Engineer: The target is a bacterial DUF2383 domain-containing protein: MVKELQDIFRDVYIKERKLNMLYGILIEAGTIDNGFFVKARENQNGDLQMLQEINLQYGNQEIDSGILEKMGESLLQLRSSLKEREDLMREILKAENELVELYKNSLRFLTSDDQTRRLINRILTVKLFHKRELMDSLQTFTP

The starting nanobody, numbered sequentially along its chain, is: DVQLVESGGGLVQPGGSLRLSCAASESTSSDYSIAWYRQGPGEQRELVAVIFEGNSTLYADSVKGRFTISRDNAKNMVYLLMSNLRPEDTAVYYCNRDYDDPWGQGTQVTVSS

Analyst: Every structure here is predicted, and each effect reflects a computed assessment of the interface rather than a measurement.

Engineer: The first trial pairs S33A in CDR1 with Y99H in CDR3. What happens?

Analyst: Predicted affinity is much higher, and both mutations enter the baseline. Binder Y99 hydrogen-bonds to target K104 and rests against K104, L124 and L128. The smaller histidine keeps L124 and a backbone hydrogen bond to target N121, and trades the K104 bond for one to T125. A33 loses serine's faint contact with N121, while binder Y32 gains a hydrogen bond to target D114. A compact polar ring may suit this stretch of helix, but neither mutation is tested alone.

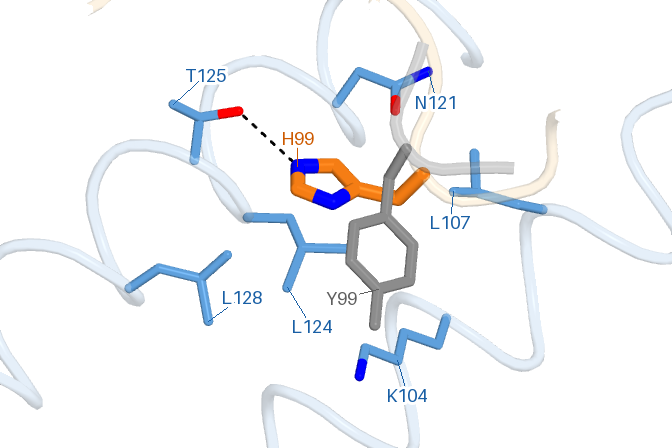
Y99H, with the old side chain gray, the new one orange, and target K104, N121, L124, T125 and L128 in blue. Only one of the repeated predictions is pictured each time, with dashes for its possible hydrogen bonds; the text goes by what most predictions agree on, which may be fewer bonds.

Engineer: What about S29L/D31G/I34V in CDR1, together with L58K in CDR2?

Analyst: Predicted affinity is about the same, so the baseline stays. Binder positions 29 and 34 have no lasting target contact before or after, and G31 gains a backbone hydrogen bond to target R118. K58 lies against target F129 as leucine does, plausibly through the hydrocarbon part of its side chain.

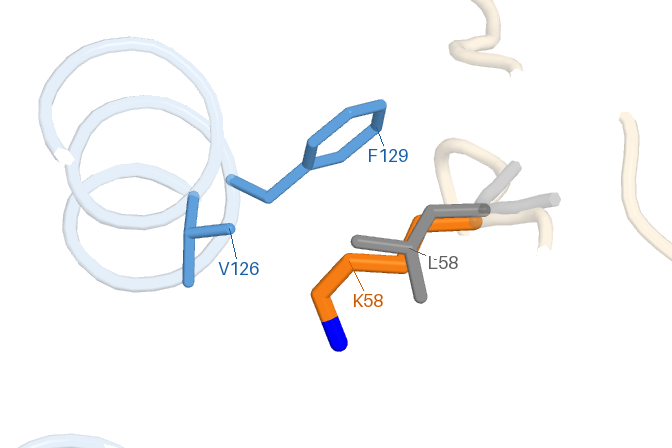
L58K beside target V126 and F129.

Engineer: How does Y32N/V50F/D98Y/H99Y fare, with changes in all three loops?

Analyst: It is expected to be a weaker binder and is dropped. Binder D98 has a salt bridge to target R117 and a hydrogen bond to N121, where tyrosine offers only packing. N32 loses the bond to target D114, F50 adds contact with R122, and Y99 resumes its original contacts. The lost polar bonds may outweigh the added packing.

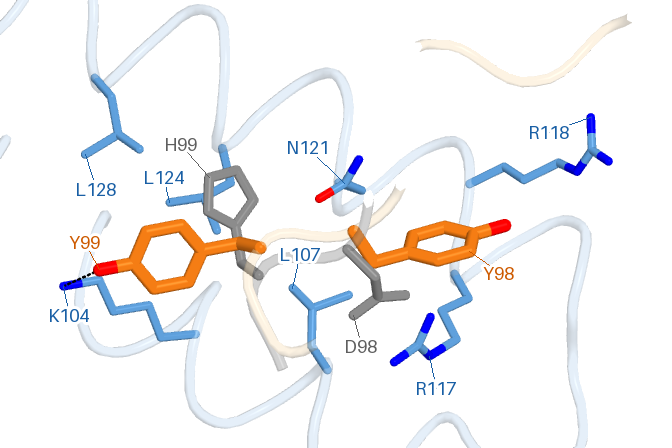
H99Y and D98Y among target K104, R117, R118, N121, L124 and L128.

Engineer: And D31G in CDR1 with F52Y in CDR2?

Analyst: Predicted affinity is far lower, so neither is kept. In the baseline, binder F52 sits against target R122 and V126, and D31 just brushes R118. The variant cannot be placed reliably, so contacts don't explain the loss. D31G also appears in an earlier neutral combination, but that doesn't establish tyrosine as the cause.

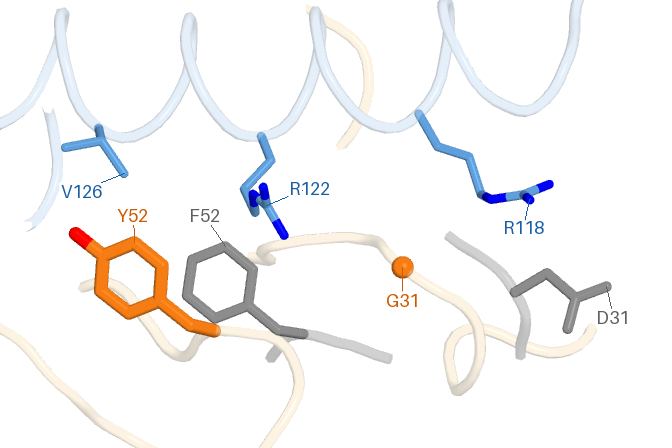
F52Y and D31G with target R118, R122 and V126.

Engineer: What does F52Q/E53Y do in CDR2?

Analyst: It gives a much weaker predicted binder, and the baseline holds. Glutamine removes the ring lying against target R122 and V126, while tyrosine removes a negative charge near R122. Either could matter, but the variant's binding geometry is too uncertain to read.

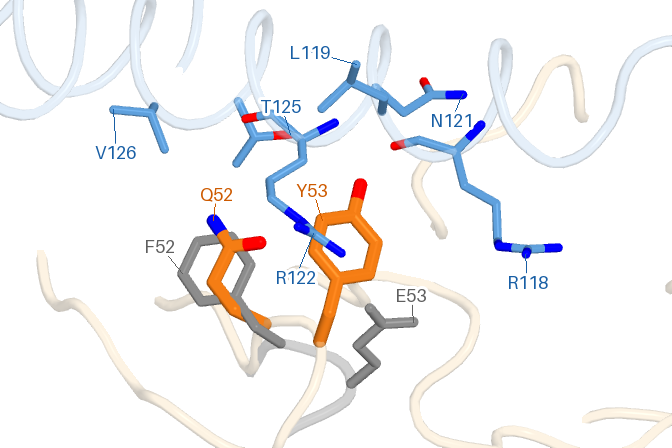
F52Q and E53Y overlaid on the baseline pose, near target R118, R122, T125 and V126.

Engineer: Next is Y59H in CDR2 with D98E in CDR3.

Analyst: Predicted affinity is essentially unchanged, and the pair is not adopted. Glutamate preserves aspartate's salt bridge to target R117 and hydrogen bond to N121, suggesting that either acid fits. Binder residue 59 only grazes target F129 in both forms. Elsewhere, contacts are both gained and lost.

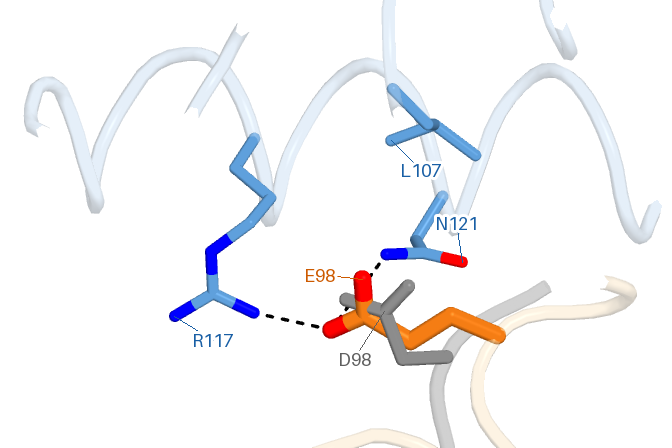
D98E with target L107, R117 and N121.

Engineer: Suppose Y59H comes with H99L instead?

Analyst: That is expected to bind far more weakly and is discarded. Leucine retains contact with target L124 and the backbone bond to N121, but its side chain cannot hydrogen-bond to T125. Binder Y32 also loses its bond to target D114. Since Y59H is tolerated in the previous trial, H99L is the likelier cause.

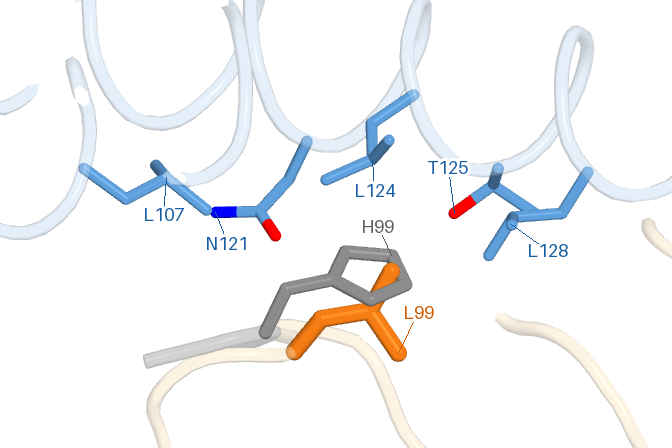
H99L facing target N121, L124, T125 and L128.

Engineer: How about larger side chains in CDR2, F52W/L58F?

Analyst: Predicted affinity is much lower, leaving the baseline in place. Binder F52 covers target R122 and V126, and L58 meets F129. Bulkier rings might crowd that helix face, though no dependable pose emerges to confirm it.

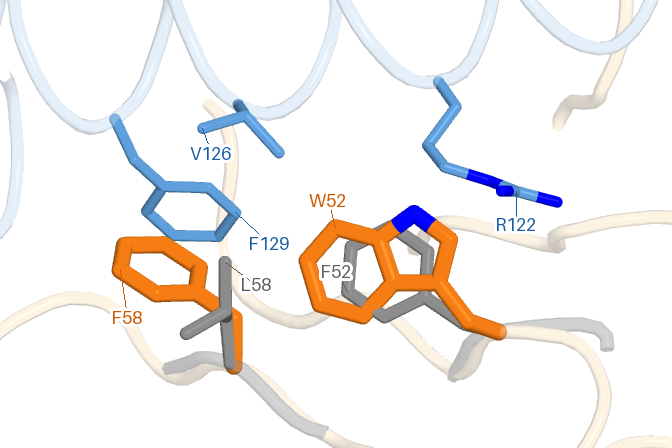
F52W and L58F superimposed on the baseline pose, with target R122, V126 and F129.

Engineer: What comes of V50H in CDR2 plus the reversion H99Y?

Analyst: A far weaker predicted binder, which is set aside. V50H puts a polar ring where valine nestles against target T125 and F129, and H99Y removes the histidine that bonds to T125. Both may disturb the same patch, but the new contacts cannot be modelled with confidence.

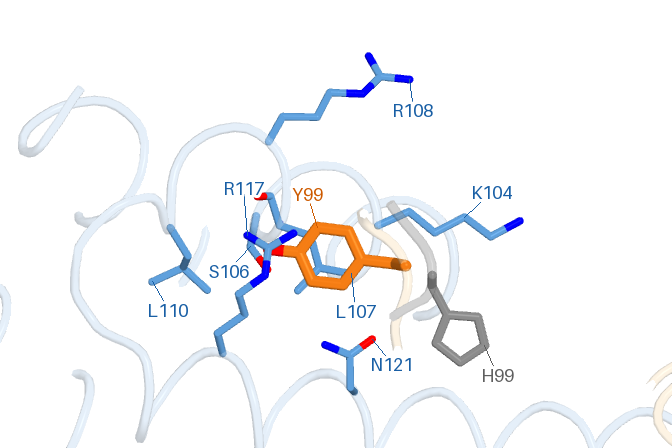
H99Y laid onto the baseline pose, near target K104, L107, R108, R117 and N121.

Engineer: Take V50A/E53Y/L58I in CDR2, with D100E in CDR3.

Analyst: Predicted affinity falls sharply, and none is retained. Binder D100 touches target L107 and forms a salt bridge with R117, whereas the longer glutamate only skims that area. A50 loses target T125, Y53 finds no stable partner, and I58 still meets F129. Looser contact at several sites may add up.

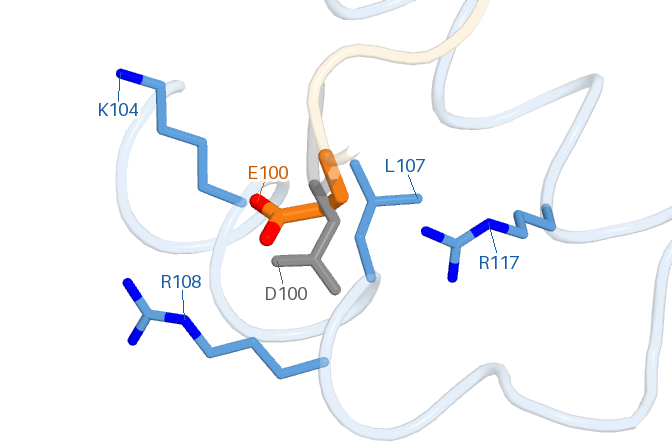
D100E beside target K104, L107, R108 and R117.

Engineer: Now F52Y/G54D/N55D in CDR2, with D100V in CDR3?

Analyst: This is expected to be a stronger binder, and all four join the baseline. Y52 keeps target R122 and exchanges V126 for packing and a hydrogen bond with T125. D54 adds a salt bridge to R122 where glycine has no contact, while residue 55 stays unengaged. V100 gives up the R117 salt bridge but fits against target K104, L107 and R108, probably using the hydrocarbon stems of the two basic residues. F52Y also features in an earlier large loss, so its effect may depend on its companions.

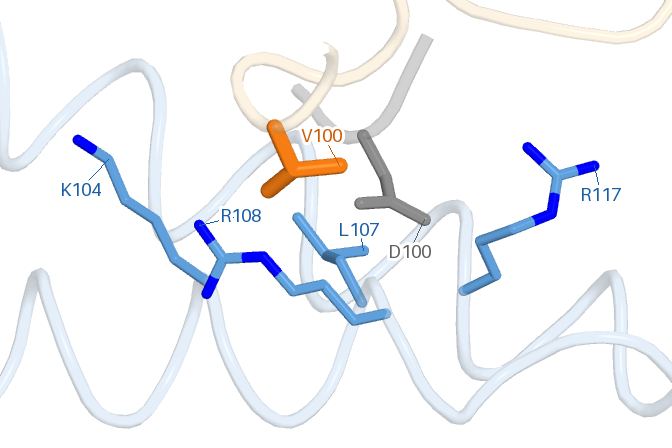
D100V beside target K104, L107, R108 and R117.

Engineer: From there, what does Y52F/V100N do?

Analyst: It lowers predicted affinity, so Y52 and V100 stay. Phenylalanine lacks the hydroxyl for bonding to target T125 and returns to R122 and V126. Polar asparagine makes only glancing contacts in place of valine's packing on target K104, L107 and R108. This supports the Y52 and V100 pair without separating their contributions.

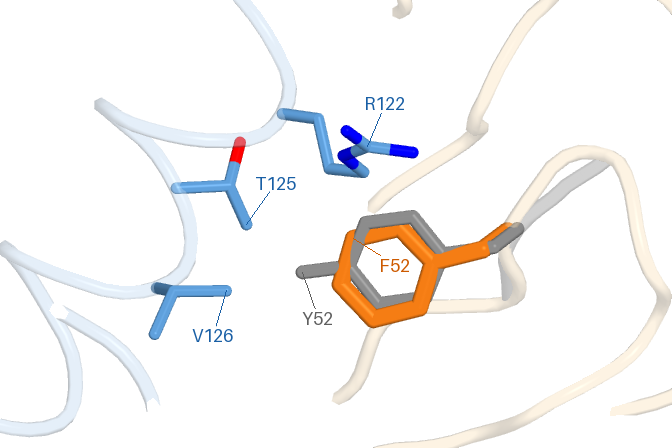
Y52F with target R122, T125 and V126, the old binder laid onto the new pose.

Engineer: And two aromatics in CDR2, D54Y/S56W?

Analyst: The variant is predicted to bind more weakly and is not kept. Target R122 loses both its salt bridge from binder D54 and its hydrogen bond from S56, and neither ring makes substantial contact. Binder D31 gains a salt bridge to target R118 but also sits near the like-charged D114. R122 seems better served by small polar partners at these positions.

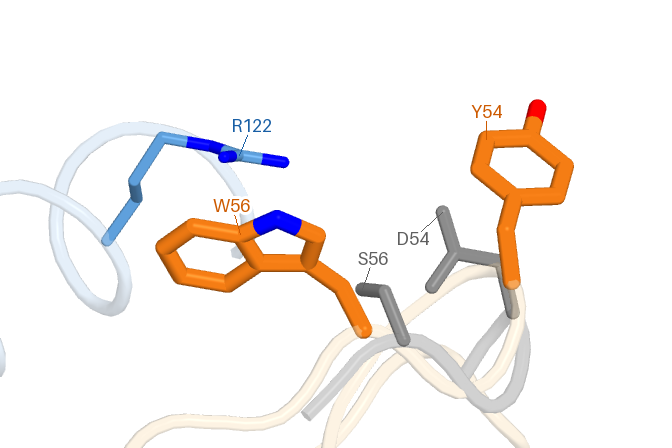
S56W and D54Y around target R122.

Engineer: What about D31I/Y32W/E53I/D54Q, across CDR1 and CDR2?

Analyst: Predicted affinity is far lower, and the baseline stands. Three acids disappear, including binder E53, which pairs with target R117 and R118, and D54, which pairs with R122. Poorer charge complementarity is a reasonable inference, although the variant has no trustworthy placement.

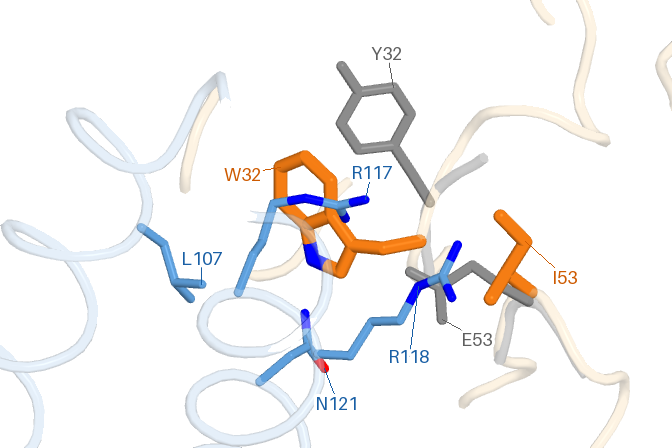
Y32W and E53I overlaid on the baseline pose, with target L107, R117, R118 and N121.

Engineer: What if only CDR1 changes, with D31Q/Y32S?

Analyst: Expected binding is comparable, and the baseline is retained. Binder residue 31 swaps a backbone hydrogen bond to target R117 for contact with D114, and serine hardly reaches R117, where tyrosine rests. Neither original side chain seems essential, which hints that the previous loss involves the CDR2 acids or the particular replacements in CDR1.

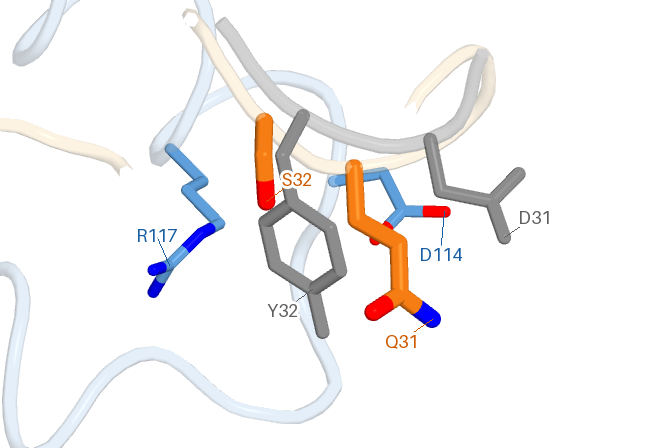
D31Q and Y32S near target D114 and R117.

Engineer: How does D31E/Y52G/D54E/D98G turn out?

Analyst: It is a much weaker binder in the prediction and goes no further. Two acids merely lengthen, but the glycines strip away binder Y52's contacts with target R122 and T125, and D98's bonds to R117 and N121. They may also loosen the loops. No reliable pose shows which matters most.

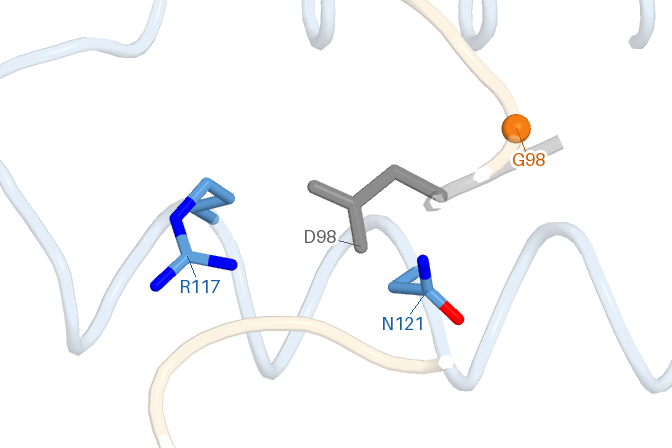
D98G placed on the baseline pose, beside target R117 and N121.

Engineer: And A33L in CDR1 with L58G in CDR2?

Analyst: Predicted affinity is higher, making this the baseline. Leucine packs against target N121, which alanine scarcely reaches. G58 gives up leucine's contact, by now with target T125, and only brushes F129. Binder E53 shifts a salt bridge from target R118 to R122 and D98 adds packing on N121, while binder Y52 and S56 lose their hydrogen bonds. A closer fit around N121 may help, but the credit belongs to the pair.

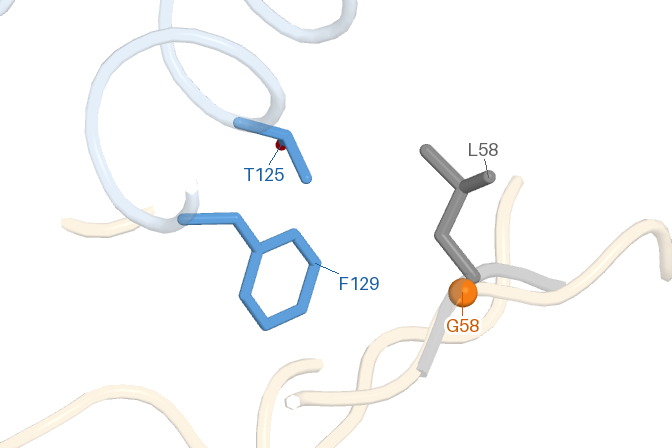
L58G with target T125 and F129.

Engineer: What does Y52Q/D98I do, in CDR2 and CDR3?

Analyst: It makes predicted affinity much lower, and neither mutation is kept. Glutamine removes the ring against target R122 and T125, and isoleucine cannot reproduce aspartate's salt bridge to R117 or hydrogen bond to N121. Those losses are plausible causes, though the variant's position on the target is unresolved.

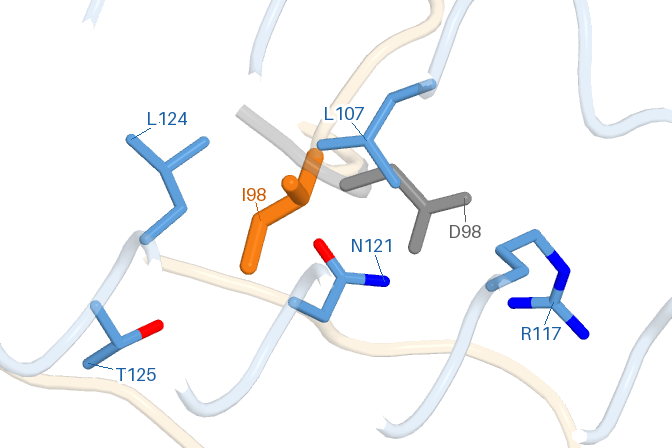
D98I superimposed on the baseline pose, near target R117, N121, L124 and T125.

Engineer: Which design is best overall?

Analyst: The baseline reached with A33L/L58G, which is expected to be a far stronger binder than the start and has a confidently modelled interface. Relative to the start, it carries S33L/F52Y/G54D/N55D/L58G/Y99H/D100V.

Its sequence is: DVQLVESGGGLVQPGGSLRLSCAASESTSSDYLIAWYRQGPGEQRELVAVIYEDDSTGYADSVKGRFTISRDNAKNMVYLLMSNLRPEDTAVYYCNRDHVDPWGQGTQVTVSS

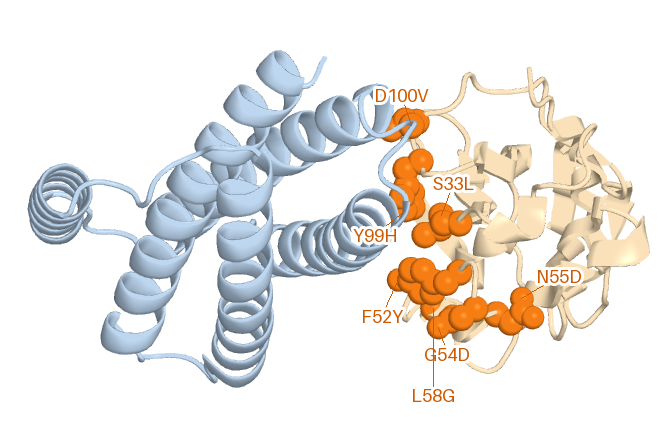
The final complex, with the target pale blue, the binder pale orange, and side chains that differ from the start as orange spheres.

Engineer: So what does this target want from a binder?

Analyst: The predictions favor acids facing the arginines of its helical surface, with close packing alongside. Binder position 98 suits aspartate or glutamate for target R117 and N121, and E53 and D54 pair with R122. Framework E46, never varied, pairs with target R132.

For packing, they favor phenylalanine or tyrosine at binder position 52 against target R122, and histidine at 99 to reach L124 and L128 while bonding to T125. Aliphatic side chains complete the fit: binder L33 on target N121, V50 on T125, framework L47 on L128 and F129, and V100 on K104, L107 and R108.

They disfavor combinations that remove the acids at binder positions 53, 54 or 98, remove or greatly enlarge the ring at 52, or replace V50 or H99. Positions 31, 32 and 58 appear more tolerant. Because every trial changes several residues, these preferences are best supported in the combinations described.